In the starting design, a 65-residue minibinder lays its third strand alongside a strand of the target, the acyl-CoA thioester hydrolase YbgC from Planctomycetota. Every structure and binding outcome here is computed, not measured.

Target: MTKRKLQNSICETQIIPRYSETDQGGIVHNSVYSIYFEIGRTELLRENGMAYSFLEENNCRMVVAEIQVKFRKPAYYDQKLTLRTECTNVTKAKIEHTYTLFRDDTKVTVAEGKTIVACVDGEGKPVKIPDFLYPAD

Starting design: MRITLFWDGDKLILRIEMDNEDLKNYPGLPTVPKMTYEVEINDEADLEYAEYVRRQAIRQFGPHQ

The two are predicted to dock like this:
């Protein structure tokens, strides 16, 4: 179980902002980008055969320690966007991911980001990052 | 919450730094201890967007807002 490694460290996910994620003028709220980043991390795991239930079975629940968002251009309701999520670094204590969100039509980057993630057990205590979350390379 | 507008070389940057005190009541999972927003301002449209980002951050995380 714990012998496998992350075979794919990059994932592209379609994002289409909804009305509930925007405010006046249809601009995506600042706080929504962290939700998109979470979607990207989840899809990256899923592409590697790791649903959240698999993490829980291995006494690991991901919690975010740090979020950085670079806003480049506004994103709007109903735009077709692609989120590129990459696992860039894994240590015993943390996982780093980077993000690029770009418009499908123009390829213009609307946002970039970085997160620092840790694993905790069912009691919320920090645990060592499991081997299966390390990239194969 | 610390809001700075500064030159990084020839790039104008708006940076908003939020710590545990700013974020402790953020809904969802355990409080994120650190969050940073940045906007690089290269033209008038960027400036308008940076102002939007700044105002929304103040509304969401600012005191008495």
């Amino acid at each position: 179980m714990t012998k496998r490694k992350l075979q794919n460290s990059i994932c592209e996910t379609q994002i289409i902002p909804r009305y509930s994620e925007t405010d006046q003028g249809g601009i995506v709220h600042n706080s929504v980008y962290s939700i998109y980043f979470e979607i990207g991390r989840t899809e990256l795991l899923r592409e590697n055969g790791m649903a959240y239930s698999f993490l829980e079975e291995n006494n690991c629940r991901m919690v975010v320690a740090e979020i950085q968002v670079k806003f480049r251009k506004p994103a709007y309701y109903d735009q077709k966007l692609t989120l590129r999520t990459e696992c860039t670094n894994v240590t015993k204590a943390k996982i780093e991911h980077t993000y690029t969100l770009f418009r499908d039509d123009t390829k213009v980057t609307v946002a970039e980001g970085k997160t620092i993630v840790a694993c905790v057990d069912g009691e919320g205590k920090p645990v060592k990052i499991p081997d299966f979350l390390y990239p194969a390379d | 919450m610390r809001i700075t507008l500064f030159w990084d070389g020839d790039k104008l940057i708006l940076r908003i730094e939020m710590d545990n005190e700013d974020l402790k009541n953020y809904p969802g999972l355990p409080t994120v201890p650190k969050m940073t927003y940045e906007v690089e301002i290269n033209d008038e449209a960027d400036l308008e967007y940076a102002e939007y980002v700044r105002r929304q951050a103040i509304r969401q995380f600012g005191p008495h807002q």

Binder K34, T36 and E38 form backbone hydrogen bonds with target I67, V69 and F71. The binder's second helix rests against target D23, I27, H29, N30 and F71 through P74. Below, substituted residues are the binder's and their contact partners are the target's. Each candidate is built on the working design, the best so far.

## Candidate 1

P33 rests on target A65, K34 forms a salt bridge with E66, and Q60 grazes S31. Would P33K, K34R and Q60M together outcompete the starting design?

Result: Yes, plausibly, and this becomes the working design. K33 gains a backbone hydrogen bond to A65, as does R34, which keeps the salt bridge. M60 packs against S31, and binder T31 now engages V63 and V64. Proline lacks a backbone NH, so replacing it may extend the strand pairing, though no substitution is tested alone.

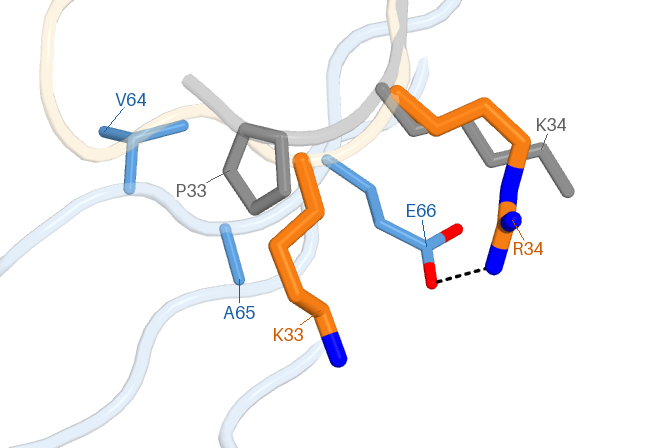
K34R and P33K near target V64, A65 and E66, with old side chains gray, new ones orange and target residues blue. Here and below, any dashes link polar atoms that lie close in one sampled model; the text goes by what most predictions agree on, which may be fewer bonds.

## Candidate 2

T36 pairs with target I67 and V69, E40 forms a salt bridge with R72, and V53 contacts N30 and F71. What's the verdict on T36V, E40V and V53S?

Result: Unfavourable, with weaker predicted binding. V36 adds contact with Q68, and V40 with K70 and F71, but the salt bridge disappears and S53 leaves F71. Those losses may outweigh the gains.

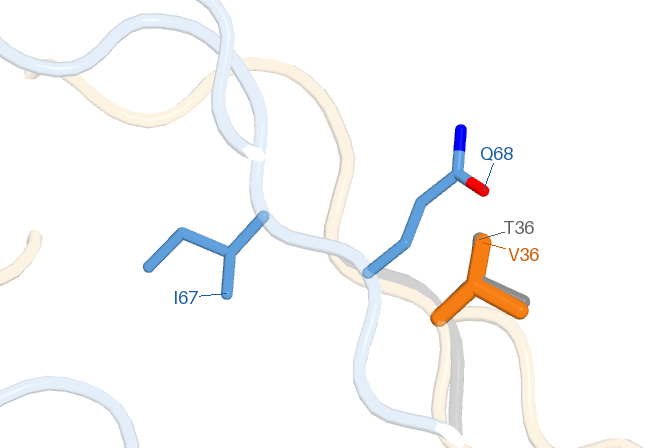
T36V beside target I67 and Q68.

## Candidate 3

V32 touches target V64 and I67, Y37 touches N30, V69 and F71, and Y49 spans F71 through P74. Do V32I, Y37F and Y49M bring a gain of affinity?

Result: No, predicted affinity falls. I32 and F37 keep their partners, but M49 loses R72. Binder T31 loses its contacts, and D46 its salt bridge to K73. Methionine may fit this loop less well than a flat ring.

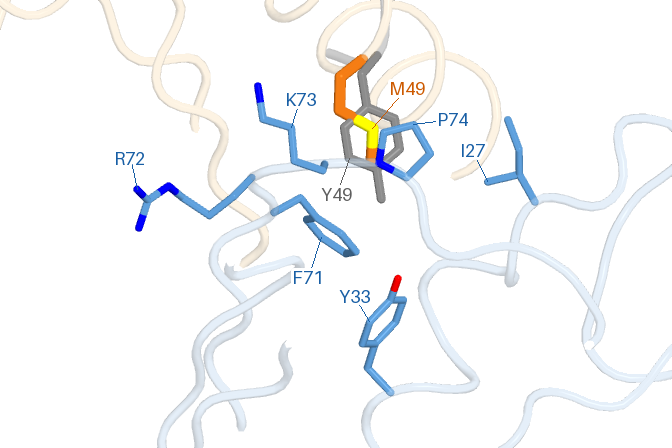
Y49M near target F71, R72, K73 and P74.

## Candidate 4

E40 pairs with target R72, Y52 hydrogen-bonds to D23 and touches I27, and V53 meets N30 and F71. Does a variant with E40L, Y52F and V53Y outperform the working design?

Result: No, it is predicted to underperform badly. L40 cannot form the salt bridge, and F52, lacking a hydroxyl, keeps only I27. Y53 reaches the backbone of V28, but new hydrogen bonds apparently fail to repay the lost polar contacts.

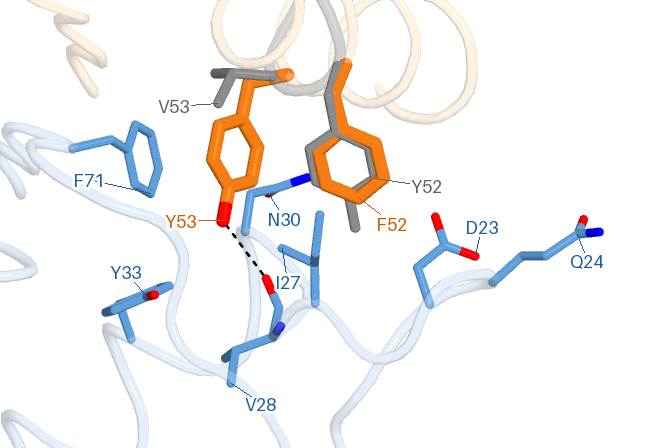
V53Y and Y52F near target D23, I27, V28, N30 and F71.

## Candidate 5

V32 lies against target V64 and I67, Y52 holds D23 and I27, and A57 brushes N30. Would V32F, Y52I and A57N outcompete the working design?

Result: No, plausibly they would lose by a wide margin. F32 and N57 add no partners, while binder T31 loses V63 and V64. Short, nonpolar I52 abandons D23 and scarcely reaches I27, a likely cost.

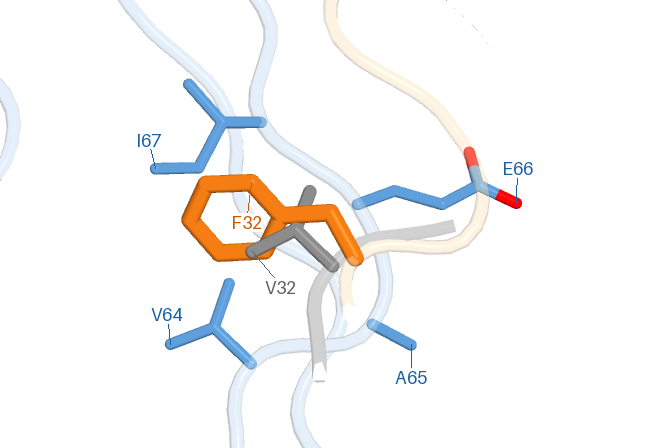
V32F beside target V64, A65, E66 and I67.

## Candidate 6

T36 bonds to the target strand through its backbone, V53 contacts N30 and F71, and I58 has no lasting contact. What's the verdict on T36I, V53I and I58E?

Result: Neutral, with predicted binding about unchanged. I36 adds packing on Q68 and I53 on N30, while E58 stays off the target. The extra hydrocarbon seems tolerated, but the working design stays.

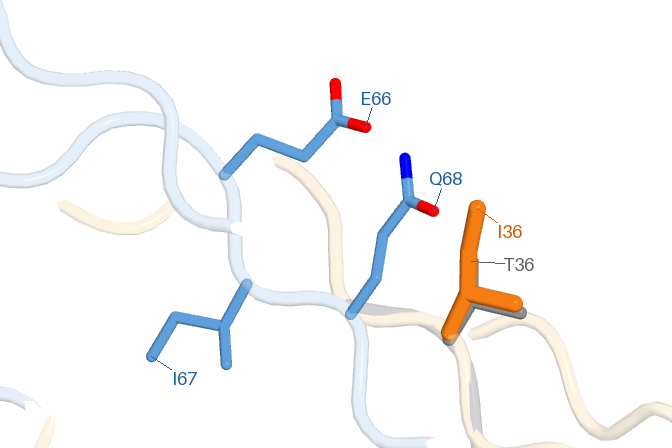
T36I beside target E66, I67 and Q68.

## Candidate 7

E48 makes no stable contact, V53 meets target N30 and F71, and Q56 touches H29 and hydrogen-bonds to N30. Do E48A, V53I and Q56E raise affinity?

Result: No, predicted affinity is about the same. A48 remains uninvolved, and E56 only skims N30. Packing by I53 and a new hydrogen bond from binder Y37, both to N30, may compensate.

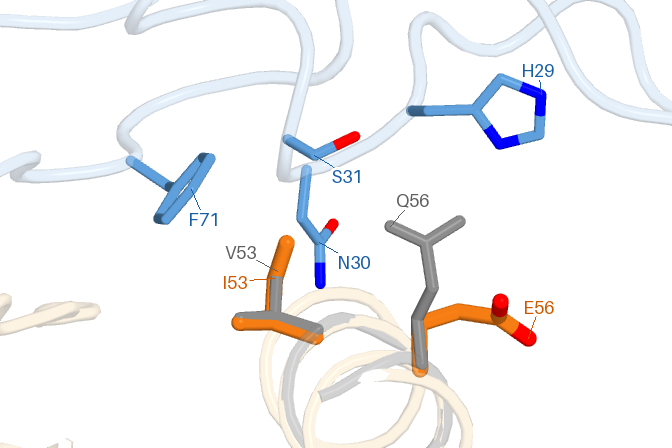
Q56E and V53I near target H29, N30, S31 and F71.

## Candidate 8

T31 contacts target V63 and V64, T36 pairs with I67 and V69, and Y52 holds D23 and I27. Do T31S, T36I and Y52R outperform the working design?

Result: No, they are predicted to perform alike. S31 keeps the V64 hydrogen bond but loses V63, and I36 touches Q68. R52 forms a salt bridge with D23, bonds to the Q24 backbone and packs against I27. A long hydrogen-bond donor can apparently do tyrosine's job here.

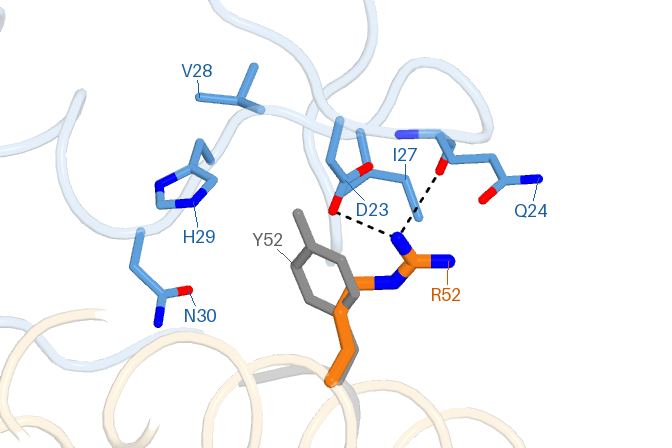
Y52R near target D23, Q24 and I27.

## Candidate 9

E40 pairs with target R72, D43 has no persistent partner, and Y49 covers F71 through P74. Would E40D, D43S and Y49R outcompete the working design?

Result: No, plausibly they would lose heavily. The variant has no reliable modelled placement, so its contacts cannot be read. Putting arginine near positively charged R72 and K73 is one possible cause.

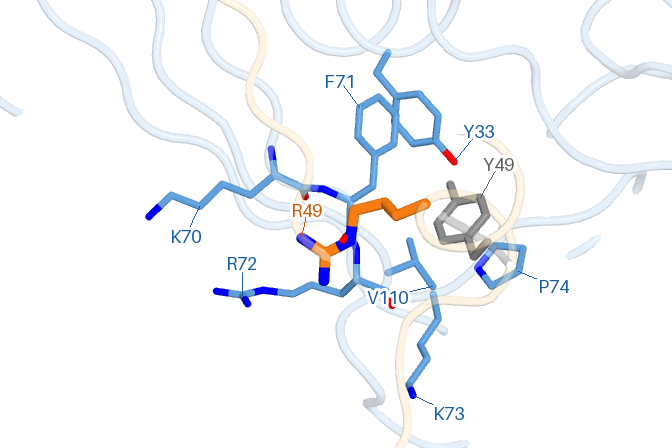
Y49R near target F71, R72, K73 and P74, with the variant laid onto the earlier design's pose.

## Candidate 10

Y37 sits against target N30, V69 and F71, E40 pairs with R72, and A57 grazes N30. What's the verdict on Y37F, E40A and A57I?

Result: Unfavourable, with much weaker predicted binding. A40 loses the salt bridge and I57 adds nothing. F37 leaves N30, binder V53 loses its hydrogen bond there, and Q56 leaves H29, suggesting a loosened grip on this patch. F37 retains N30 in candidate 3, so the missing hydroxyl alone cannot explain it.

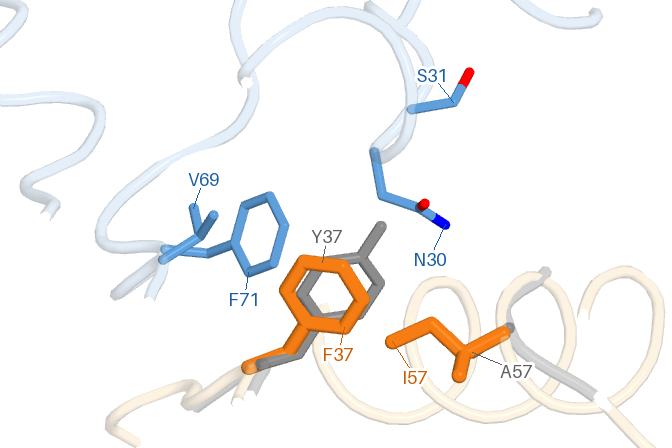
Y37F and A57I near target N30, S31, V69 and F71.

## Candidate 11

E38 pairs with target V69 and F71, Y49 covers F71 through P74, and Y52 holds D23 and I27. Do E38H, Y49A and Y52H bring a gain of affinity?

Result: No, predicted affinity drops sharply. H38 keeps the backbone bonds and adds K70, but A49 loses steady contact, H52 hardly reaches its partners, and binder D46 loses K73. Shrinking both tyrosines probably leaves the helix poorly anchored.

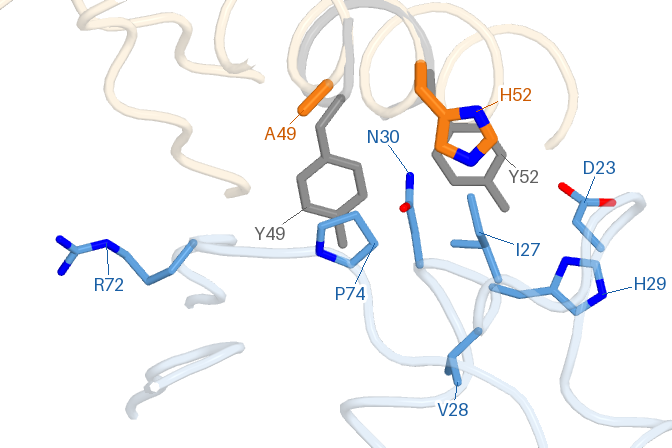
Y52H and Y49A near target D23, I27, R72 and P74.

## Candidate 12

L29 skims target I67, Y37 contacts N30, V69 and F71, and V39 touches F71. Do L29F, Y37L and V39I outperform the working design?

Result: No, they are predicted to underperform. F29 gains packing on S31, S34 and I67, and I39 keeps F71, but L37 loses N30. Leucine may be too short to span the site tyrosine fills.

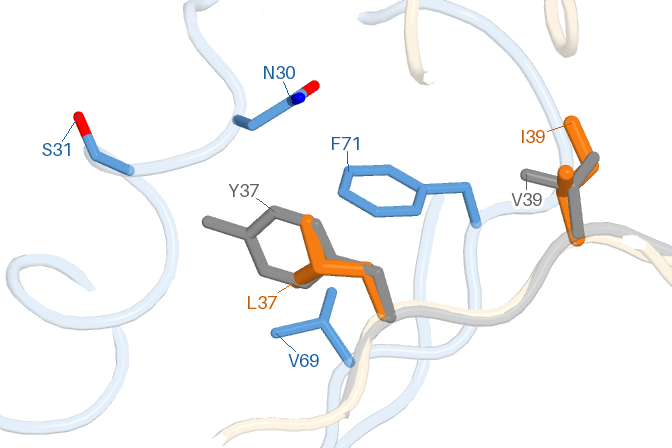
Y37L and V39I near target N30, V69 and F71.

## Candidate 13

R34 forms a salt bridge with target E66, T36 pairs with I67 and V69, and Y37 touches N30, V69 and F71. Would R34N, T36Y and Y37M outcompete the working design?

Result: No, plausibly they would lose. The backbone bonds survive and Y36 lies across E66 and Q68, but N34 gives up the salt bridge and M37 loses V69. Strand pairing alone seems unable to make up for those side-chain contacts.

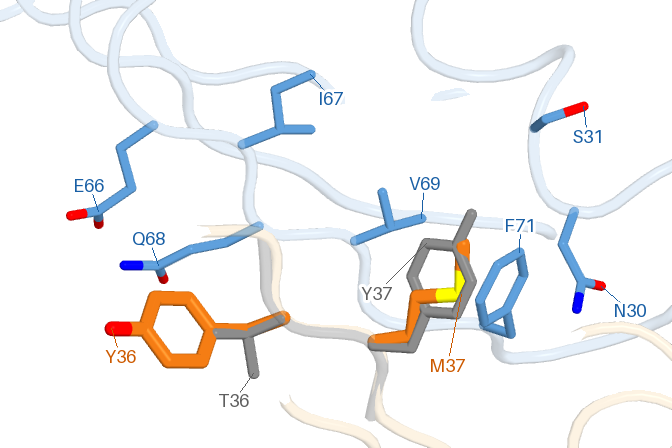
T36Y and Y37M near target N30, E66, Q68, V69 and F71.

## Candidate 14

E51 has no lasting contact, V53 meets target N30 and F71, and Q56 engages H29 and N30. What's the verdict on E51M, V53I and Q56E?

Result: Favourable, as predicted binding improves, and this becomes the working design. I53 adds packing on N30, and E56 hydrogen-bonds to H29 despite lying near like-charged D23. Candidate 7 shares both substitutions without a gain, differing only in having E48A instead of E51M. Neither position steadily touches the target, so the contacts leave the gain largely unexplained.

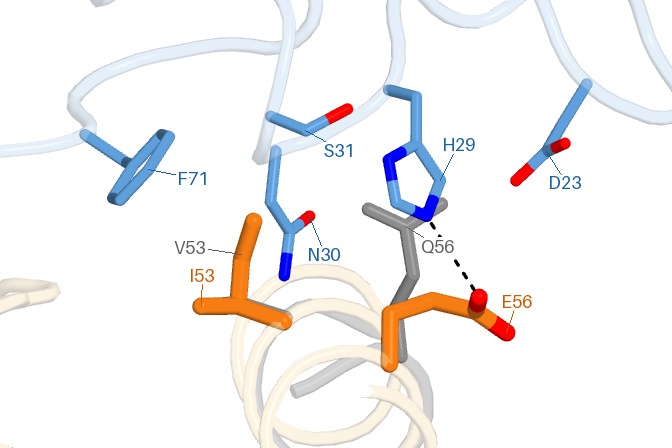
Q56E and V53I near target D23, H29, N30 and F71.

## Candidate 15

K33 bonds to the backbone of target A65, Y37 contacts N30, V69 and F71, and Y52 holds D23 and I27. Do K33F, Y37E and Y52V raise affinity?

Result: No, predicted affinity falls steeply. F33 keeps the backbone bond and E37 hydrogen-bonds to N30, but E37 loses V69 and V52 has no steady partner. A charge beside hydrophobic F71 and an abandoned D23 probably both hurt.

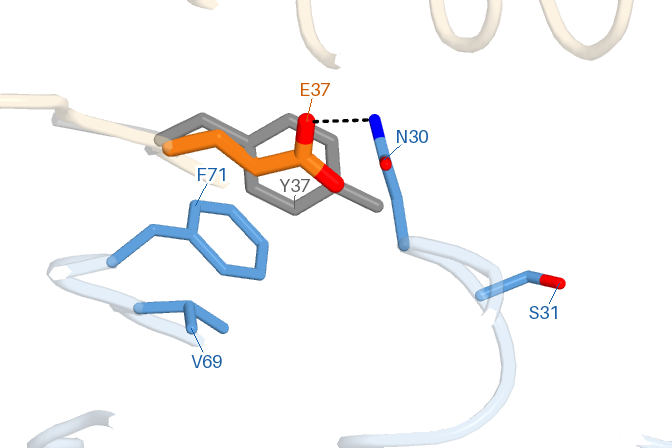
Y37E near target N30, V69 and F71.

## Candidate 16

T36 pairs with target I67 and V69, Y49 rests on F71, K73 and P74, and Y52 holds D23 and I27. Do T36V, Y49E and Y52W outperform the working design?

Result: No, they are predicted to do far worse. V36 adds Q68, but E49 keeps only P74 and W52 merely brushes D23. Neither an acid near the basic loop nor a larger ring seems to replace tyrosine's fit.

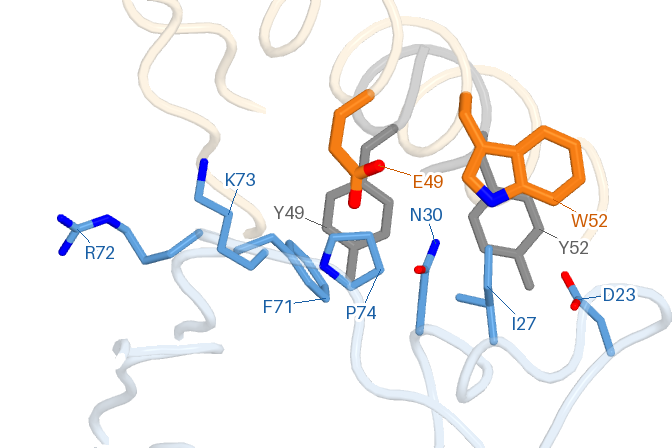
Y49E and Y52W near target D23, I27, F71, K73 and P74.

## What the target wants

The best design is candidate 14, carrying P33K, K34R, E51M, V53I, Q56E and Q60M. It has a confidently modelled interface and is predicted to bind far better than the start.

Final design: MRITLFWDGDKLILRIEMDNEDLKNYPGLPTVKRMTYEVEINDEADLEYAMYIRREAIRMFGPHQ

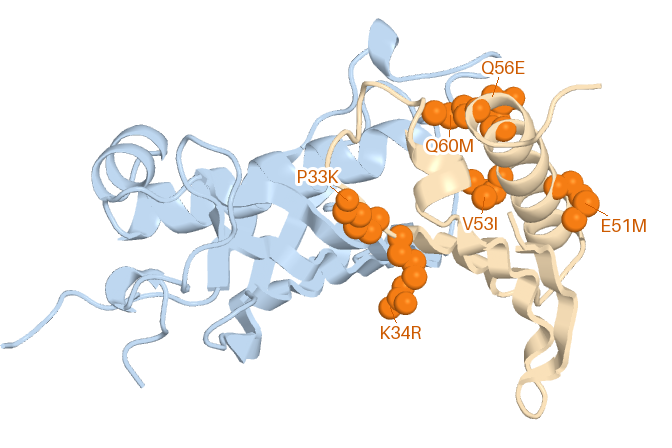
The whole final complex, with the target pale blue, the binder pale orange and side chains that differ from the start as orange spheres.

The predictions favor continuous backbone pairing from binder V32 to E38 along target V64 to F71, with no proline at binder position 33 and a positive residue at 34 facing target E66. They favor binder Y37 against target N30, V69 and F71, and Y49 against F71, K73 and P74, with D46 pairing with K73 nearby.

Binder position 52 appears to need a long donor that reaches target D23 while covering I27, either tyrosine or arginine. Position 53 suits valine or isoleucine against target F71, while binder E56, R59 and M60 gather around target H29.

Every candidate replacing binder Y37, Y49 or E40 is predicted to bind worse, as is every one with F, I, H, V or W at 52, or S or Y at 53. Because substitutions come in groups, these patterns remain inferences, but they favor preserving the existing anchors over trading them for extra packing elsewhere.